Biochemist: Which surface does this antibody Fv cover on the phosphocarrier protein HPr? Here are the sequences.

Target: MAERTVTIASTHGLHARPASIFTQAAAKAGVPVQLSKGDKSVNAASILGVISLGIDHNDDVVLSVEGDDADAVLDELAALLTTDHDAA

Starting design: VH: EVQLVESGGGLVQPGGSLRLSCAASGFTFSEYLMNWVRQAPGKGLEWVGFILPKDGGGTTEYSTSVKGRFTISRDNSKNTLYLQMNSLRAEDTAVYYCARARNDQSKVFWGQGTLVTVSS VL: DIQMTQSPSSLSASVGDRVTITCRASSSVPLLHWYQQKPGKAPKLLIYDNTKLASGVPSRFSGSGSGTDYTLTISSLQPEDFATYYCQQVFKLPLTFGQGTKLEIK

Structure prediction before any mutation:
């Protein structure tokens, strides 16, 4: 299992559109992906789970990925979380 | 022990308004996403909407059937979740449940429900 | 909106039977939850994230499936399992439930 700490760039946090973008990418990864804030962890493919974490702009979160291609999955998902999807 | 208790249900005429409350205890209410789910008599479950934890800025999401008519709010100082229902229709007749989502999804807690009847 | 369609709508079974209930999504979903509801009671989470047992749920319950087709299985039916069962997708908003499957004693 590989992990990466990521700071959330989206101006209004990881809700609505940014959460939908991330959740759909996590679902396409083909391997289990966990998203954590503090001591709470959820399956990243659950929109309910992701939104329930209450992630705000500039929060730090941890991505956890299992499997042989974990670094590639982490790179892609981290890039999404560090892009401000609330900006024009 | 986690408890959720809904109140405020009753009989209301079409076009009327009603506010439901859900009193929470046994957990740090402000840290949890809270749902409203309803069940028409003899029918299945329908998600109504949710409100994010305090850290999520109090953002709400709604089902298409209630959006624009219902408003979810919370008062974290009173550990209470609210559902403001406006422009009520006969099809809004249901038992209304509040439910606490767990971030890990291993436990979901539900209230006992409160009945709303919309009838002339 | 992702529609969830359960099959069958109702079934009768005897204590000790193996029972399967299916849930079909109108488009592919990666995660699905299952709930049990007894008359006059609030629903209770049984299975989350396709296969994981909720706290306190007996191991005779199991979930399987992927994509659009999911199954809840009860390996040996007990008297307390007669209830209505609902699936729920948690992948896209609005969150949606199946219409329910009523399991009755034969």
């Amino acid at each position: 299992m590989a992990e990466r700490t990521v700071t959330i760039a989206s101006t209004h946090g990881l809700h609505a559109r940014p959460a939908s973008i991330f959740t759909q990418a996590a679902a396409k990864a083909g391997v289990p992906v966990q998203l954590s804030k503090g001591d709470k962890s959820v399956n990243a493919a659950s929109i309910l789970g992701v939104i329930s974490l209450g992630i705000d702009h500039n929060d730090d979160v941890v991505l956890s990925v299992e499997g042989d291609d974990a670094d590639a999955v982490l790179d892609e998902l981290a890039a999404l979380l560090t892009t401000d999807h609330d900006a024009a | 022990e986690v408890q959720l208790v809904e109140s405020g249900g009753g009989l209301v005429q079409p076009g009327g308004s009603l506010r439901l409350s859900c009193a929470a205890s046994g957990f740090t209410f402000s840290e949890y996403l809270m749902n409203w789910v309803r069940q028409a008599p003899g029918k299945g479950l329908e998600w109504v909407g949710f409100i994010l934890p305090k850290d999520g800025g109090g953002t709400t999401e709604y089902s298409t059937s209630v959006k624009g008519r219902f408003t979810i709010s919370r008062d974290n100082s009173k550990n209470t979740l609210y559902l403001q229902m406006n422009s009520l229709r006969a099809e809004d007749t249901a038992v209304y449940y509040c439910a606490r989502a767990r971030n890990d999804q291993s436990k979901v807690f539900w209230g006992q429900g409160t009945l709303v009847t919309v009838s002339s | 909106d992702i529609q969830m369609t359960q099959s069958p709508s109702s079934l009768s079974a005897s204590v000790g039977d193996r029972v399967t209930i299916t849930c079909r999504a109108s488009s592919s979903v990666p995660l699905l939850h299952w709930y049990q509801q007894k008359p006059g009671k609030a629903p209770k989470l049984l299975i989350y994230d396709n296969t994981k047992l909720a706290s306190g749920v007996p191991s005779r319950f199991s979930g399987s499936g992927s994509g659009t087709d999911y199954t809840l299985t009860i390996s040996s039916l007990q008297p307390e399992d007669f209830a209505t069962y609902y699936c729920q997708q948690v992948f896209k908003l609005p969150l949606t439930f199946g219409q329910g499957t009523k399991l009755e004693i034969k």

Structural biologist: It covers a largely helical face, with the hydrophobic Ile47, Leu48 and Ile51 in the middle and His15, Gln24 and Lys40 around the rim. The structures are predictions, and every outcome comes from scoring their interfaces by computer, so nothing here is measured. Numbering runs sequentially along each chain, and antibody residues are marked heavy or light.

Biochemist: What does heavy Leu52 to Glu do? That CDR-H2 leucine rests against the target's His15 and Ile51.

Structural biologist: It comes out ahead in the prediction and becomes the template for further mutations. Glutamate keeps both contacts. Its methylenes can still cover the isoleucine, while its carboxylate probably suits the polar histidine better.

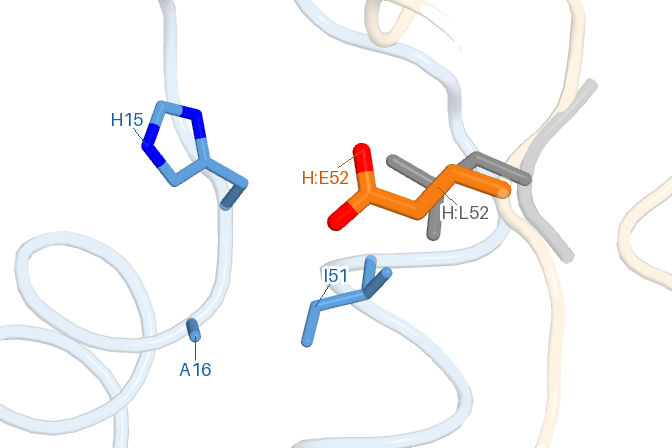
Heavy Leu52 to Glu, with the old side chain gray, the new one orange, and target His15, Ala16 and Ile51 blue. Dashes in these pictures mark polar contacts in a single prediction; the text follows the consensus of the predictions, so the two can differ.

Biochemist: And heavy Gln105 to Met, in CDR-H3? The glutamine only grazes target Ser52.

Structural biologist: The prediction puts it level with the template, so glutamine stays. Methionine reaches target Val42, but that hydrophobic contact seems to add little.

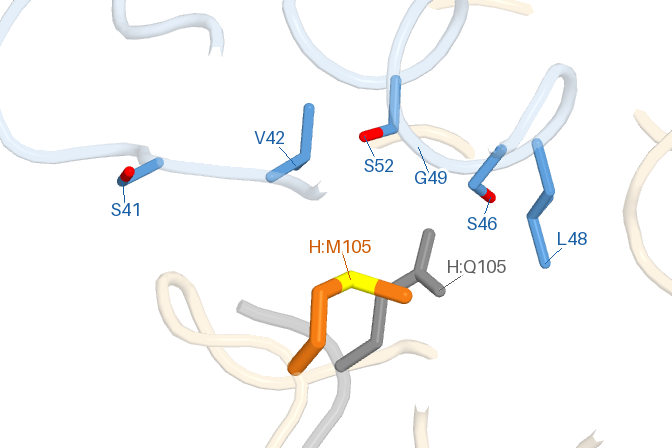
Heavy Gln105 to Met, with target Val42, Leu48 and Ser52.

Biochemist: Take heavy Asp104 to Arg with light Leu93 to Ile. They touch target Ser41 and Ile47, respectively.

Structural biologist: That pair comes out behind and is dropped. The arginine lies against target Asp39 and Lys40, forming a salt bridge with Asp39, and the isoleucine still meets Ile47. A positive charge beside Lys40 may be costly, though either mutation could be responsible.

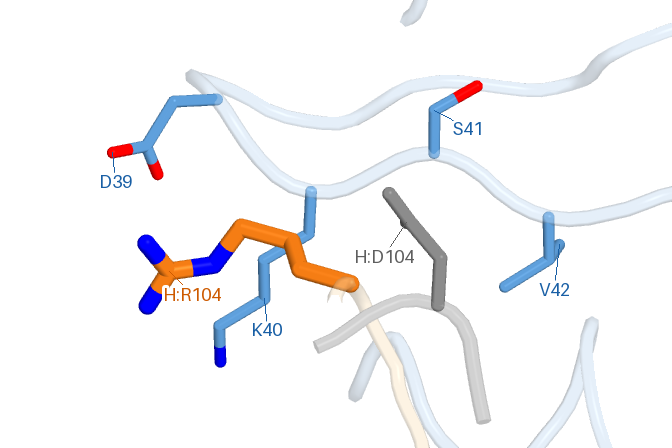
Heavy Asp104 to Arg, with target Asp39, Lys40 and Ser41.

Biochemist: In CDR-L1, light Pro30 contacts target Ala27 and Ala45, and light Leu31 contacts Asn43, Ala45 and Ser46. What about Pro30 to Leu with Leu31 to Gln?

Structural biologist: The design falls far behind in the prediction. The new leucine retains only Ala27, and the glutamine only Ser46. Light Val90 also loses its backbone hydrogen bond to target Ile47, and light Lys92 leaves Gln24. Together the mutations appear to unseat the neighboring CDR-L3.

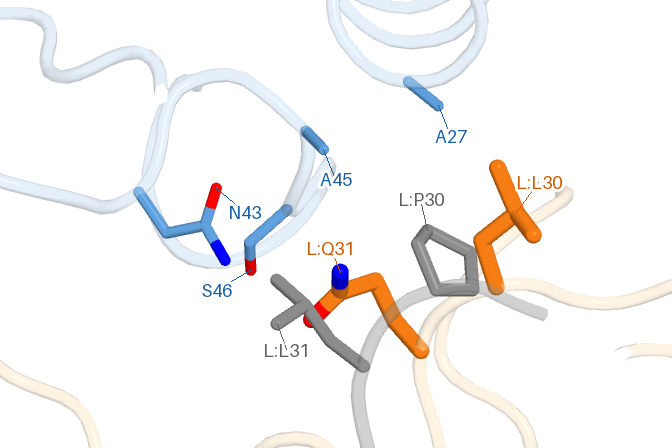
Light Pro30 to Leu and Leu31 to Gln, with target Ala27, Asn43, Ala45 and Ser46.

Biochemist: Suppose light Pro30 goes to Phe while light Phe91, which lies against target Gln24 and Ala27, goes to Gly.

Structural biologist: It comes out about even, and the template stands. The new phenylalanine contacts Ala27, the glycine only brushes the target, and light Lys92 loses Gln24. Perhaps one ring near Ala27 substitutes for the other, but the pair cannot establish that.

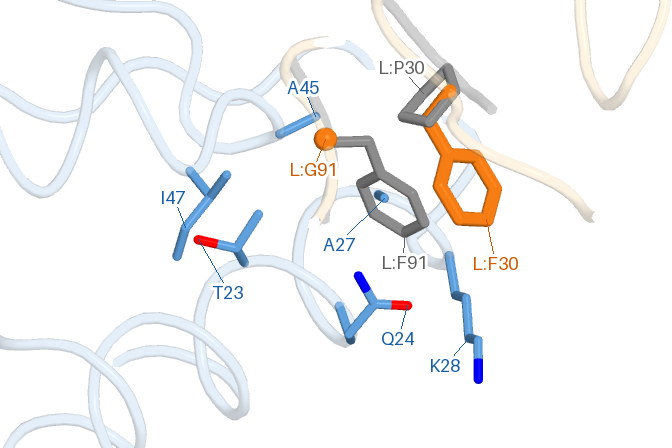
Light Pro30 to Phe and Phe91 to Gly, with target Gln24, Ala27 and Ala45.

Biochemist: What about light Leu31 to Val alone, at that patch of target Asn43, Ala45 and Ser46?

Structural biologist: Valine comes out ahead in the prediction, and this is the new template. It keeps Ala45 and Ser46 while letting go of Asn43. A shorter hydrophobic side chain may fit more comfortably against these small residues.

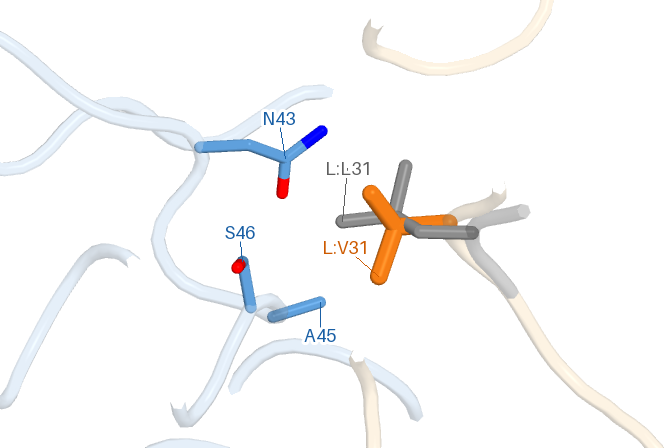
Light Leu31 to Val, with target Asn43, Ala45 and Ser46.

Biochemist: Light Val90 now hydrogen-bonds through its backbone to target Ser46 and Ile47, and touches Leu48. How does Val90 to His fare?

Structural biologist: It comes out behind, so valine remains. The Ile47 bond and Leu48 contact survive, but the Ser46 bond goes. The larger, more polar ring may shift the backbone slightly.

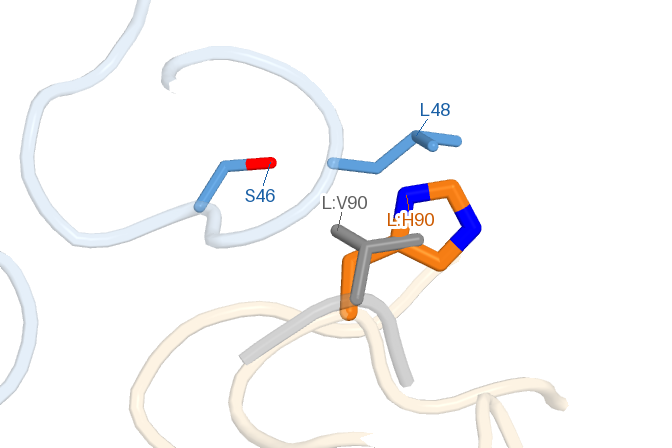
Light Val90 to His, with target Ser46 and Leu48.

Biochemist: Consider heavy Asp55 to Ser with heavy Asn103 to Lys. In this template the aspartate has no consistent partner, and the asparagine lies against target Lys40.

Structural biologist: The prediction puts this design ahead, and both mutations join the template. The serine hydrogen-bonds to the backbone of target Gly54. The lysine keeps the Lys40 contact and bonds to the backbone of target Ser52.

Elsewhere, heavy Glu52 trades a hydrogen bond to His15 for one to the Ala16 backbone, heavy Glu61 meets Ala16, and heavy Gln105 meets Gly49, while light Val90 loses its Ser46 bond. The new backbone bonds plausibly help, but neither mutation can take the credit alone.

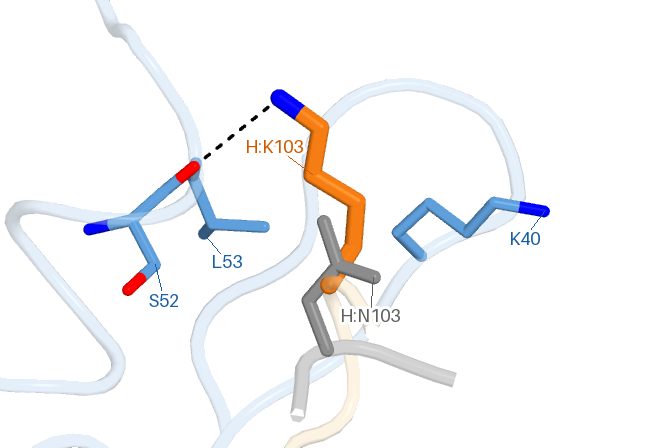
Heavy Asn103 to Lys, with target Lys40, Ser52 and Leu53.

Biochemist: Heavy Gly56 skims target His12, His15 and the stretch from Gly54 to Asp56. What happens with Gly56 to Ser?

Structural biologist: The two designs come out level, so glycine stays. Serine hydrogen-bonds to the backbones of target His15, Ile51 and Ile55. Those bonds may only repay the cost of displacing water and constraining the loop.

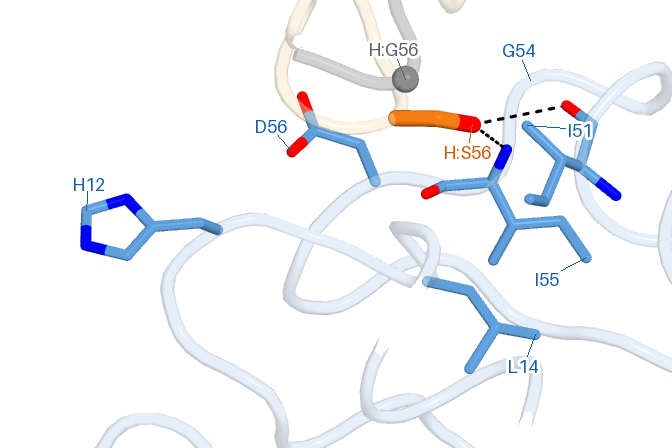
Heavy Gly56 to Ser, with target His12, Ile51 and Ile55.

Biochemist: And light Lys92 to Arg, where the lysine leans on target Gln24?

Structural biologist: The prediction is essentially unchanged, and lysine is kept. Arginine hydrogen-bonds to Gln24, but at the rim, water probably offers much the same.

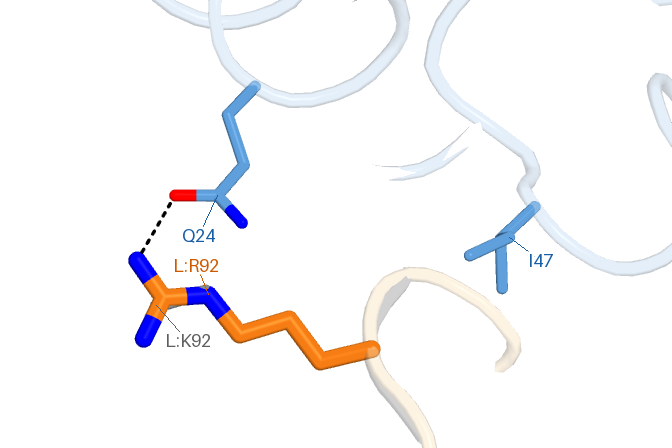
Light Lys92 to Arg, with target Gln24 and Ile47.

Biochemist: Back at heavy Gly56, with its glancing contacts, what does Gly56 to Asp give?

Structural biologist: It comes out neither ahead nor behind and is not kept. Aspartate finds no lasting partner on the target. With serine also neutral, this position seems to contribute little.

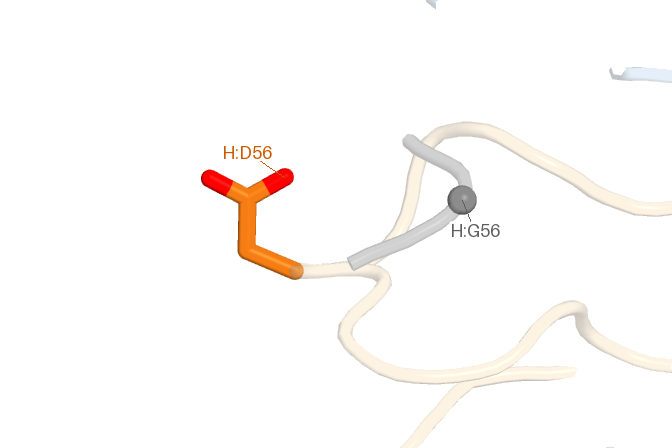
Heavy Gly56 to Asp, with the old binder overlaid on the new pose and no target residue near enough to draw.

Biochemist: Heavy Leu33, in CDR-H1, sits on target Leu48, Ile51 and Ser52. What about Leu33 to Asn?

Structural biologist: That design ties with the template, which keeps its leucine. Asparagine holds Ile51 and Ser52 but gives up Leu48. Heavy Gln105 now touches Leu48, which may compensate.

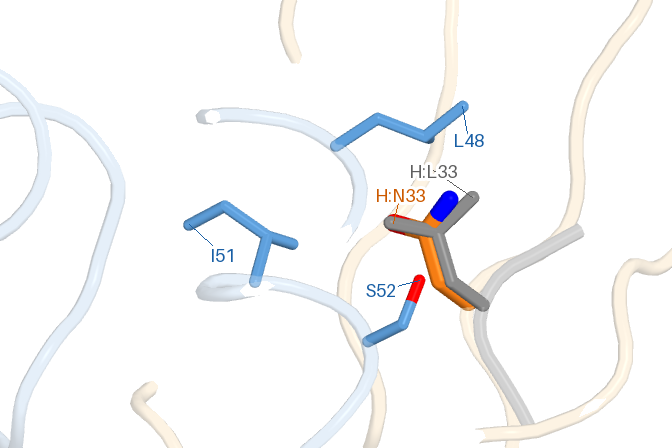
Heavy Leu33 to Asn, with target Leu48, Ile51 and Ser52.

Biochemist: Heavy Asp104 now makes only faint contact with target Ser41 and Val42. How does Asp104 to Leu do?

Structural biologist: It comes out far behind in the prediction. Leucine just brushes target Asp39, while heavy Glu52 loses its bond to Ala16, heavy Glu61 leaves Ala16, and heavy Gln105 leaves Gly49. The aspartate's own contacts cannot explain this; it may support the loop shape that seats the heavy chain.

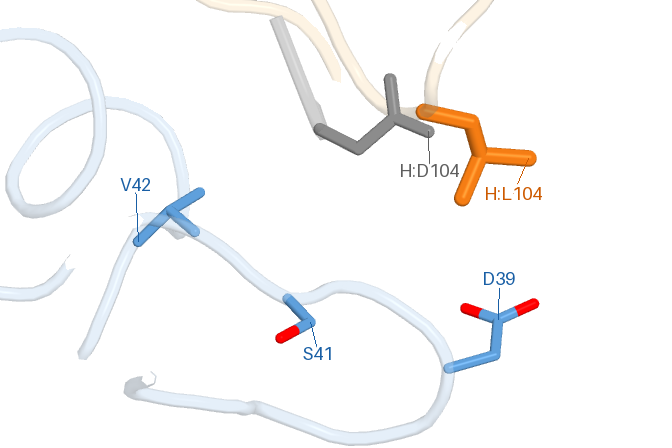
Heavy Asp104 to Leu, with target Asp39, Ser41 and Val42.

Biochemist: What of light Phe91 to Gln with light Leu95 to Phe? The old ring covers target Gln24 and Ala27, and the leucine meets Leu48.

Structural biologist: The prediction leaves that pair far behind. The glutamine touches Ala45 instead, and the new phenylalanine contacts Ile47 and Leu48. Heavy Phe50 loses Leu48, and light Lys92 loses Gln24. Crowding around Leu48 and removal of the old ring could both contribute.

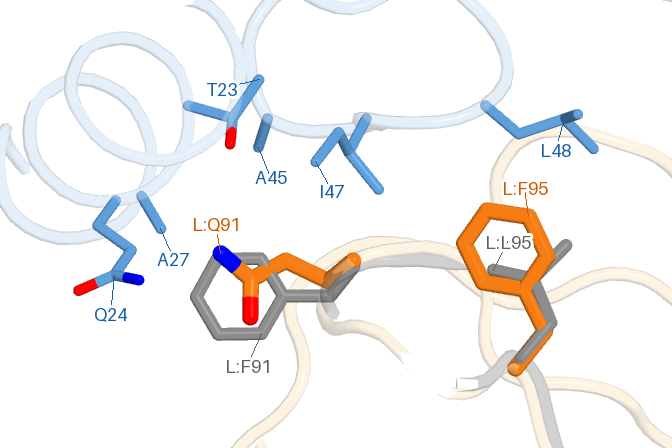
Light Phe91 to Gln and Leu95 to Phe, with target Gln24, Ala45, Ile47 and Leu48.

Biochemist: Take heavy Thr59 to Asn with light Leu95 to Asp. The threonine hardly reaches target His15, and the leucine sits against Leu48.

Structural biologist: This design also comes out far behind. Asparagine remains marginal at His15, and aspartate only grazes Ile47 and Leu48. Placing a charge beside those hydrophobic residues is the likelier cause, although it is not tested alone.

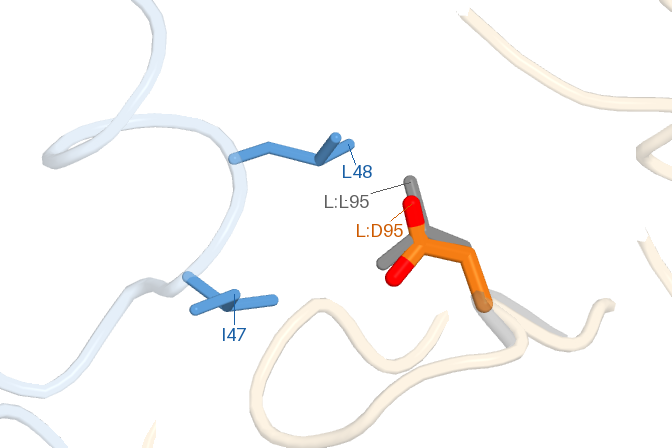
Light Leu95 to Asp, with target Ile47 and Leu48.

Biochemist: How about light Phe91 to Met by itself, replacing the ring on target Gln24 and Ala27?

Structural biologist: Methionine comes out behind, so the ring stays. It keeps only Ala27. Light Lys92 loses Gln24 and heavy Leu33 loses Ser52, though heavy Gln105 gains Leu48. This helix may favor an aromatic partner, which would also fit the even result when glycine here comes with Phe at light 30.

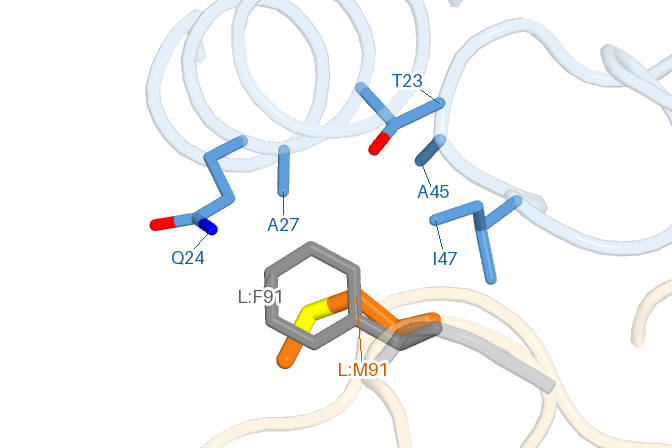
Light Phe91 to Met, with target Thr23, Gln24 and Ala27.

Biochemist: Heavy Ser55 bonds to the backbone of target Gly54. What does Ser55 to His do?

Structural biologist: It comes out on a par with the template, and serine is retained. Histidine instead touches and hydrogen-bonds to target Asp56, apparently an even exchange of polar contacts.

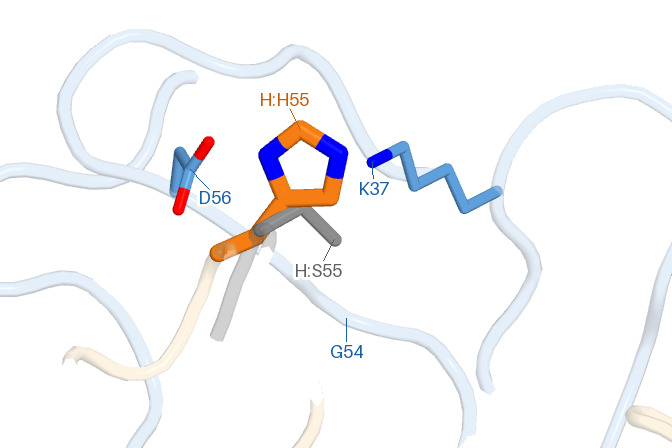
Heavy Ser55 to His, with target Lys37, Gly54 and Asp56.

Biochemist: And heavy Asp104 to Thr, where the aspartate skims target Ser41 and Val42?

Structural biologist: In the prediction it comes out behind and is set aside. Threonine contacts target Lys40, and heavy Glu52 and Gly56 gain bonds to His15. However, heavy Glu52 loses its Ala16 bond, and heavy Gln105 loses Gly49 and its bond to Ser52. As with leucine, replacing the aspartate seems to reposition the heavy chain.

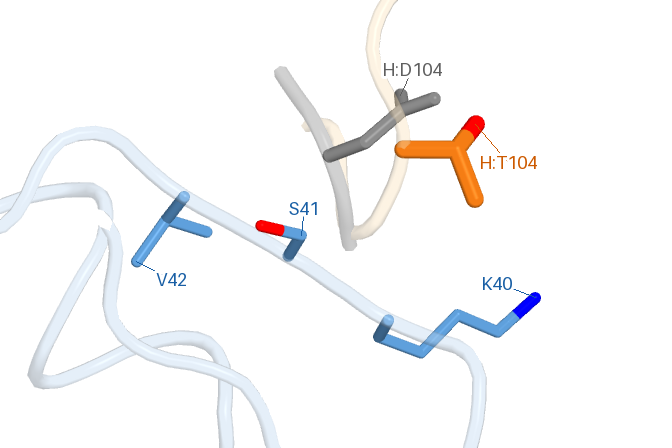
Heavy Asp104 to Thr, with target Lys40, Ser41 and Val42.

Biochemist: Which design is best overall?

Structural biologist: The template carrying heavy Leu52 to Glu, Asp55 to Ser and Asn103 to Lys, plus light Leu31 to Val. It comes out far ahead of the start, with a confidently predicted interface, though whether it really binds is unknown.

Final design: VH: EVQLVESGGGLVQPGGSLRLSCAASGFTFSEYLMNWVRQAPGKGLEWVGFIEPKSGGGTTEYSTSVKGRFTISRDNSKNTLYLQMNSLRAEDTAVYYCARARKDQSKVFWGQGTLVTVSS VL: DIQMTQSPSSLSASVGDRVTITCRASSSVPVLHWYQQKPGKAPKLLIYDNTKLASGVPSRFSGSGSGTDYTLTISSLQPEDFATYYCQQVFKLPLTFGQGTKLEIK

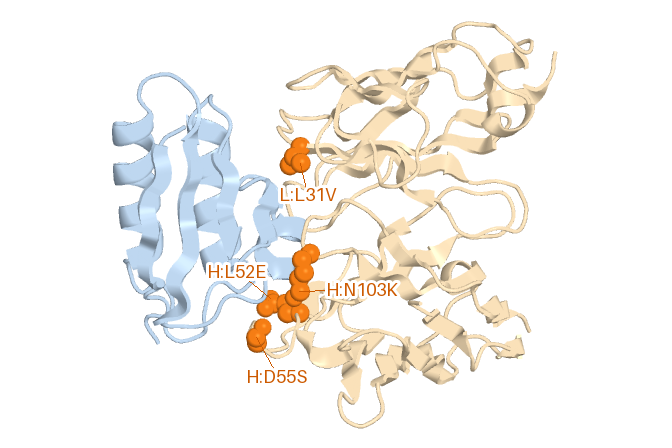
The final complex, with the target pale blue, the binder pale orange, and side chains that differ from the start as orange spheres.

Biochemist: So what does this target want from a binder?

Structural biologist: The predictions favor hydrophobic cover for its Ile47, Leu48 and Ile51, supplied by light Val90, Leu93 and Leu95 and heavy Phe50 and Leu33, though that last position tolerates asparagine. Light Val90 adds a backbone bond to Ile47. They also favor a compact valine at light 31 against Ala45 and Ser46, and an aromatic ring near Ala27, as light Phe91 provides.

At the rim, they favor polar side chains that reach the target's backbone: heavy Glu52 at Ala16 and, as a pair, heavy Ser55 at Gly54 and Lys103 at Ser52. Extra hydrogen bonds from heavy 56 or light 92 bring no predicted gain.

They argue against replacing heavy Asp104, however little it touches, and against histidine at light 90. Bulk or charge at light 95 and changing light 30 and 31 to Leu and Gln also look worth avoiding, though that evidence comes only from paired mutations.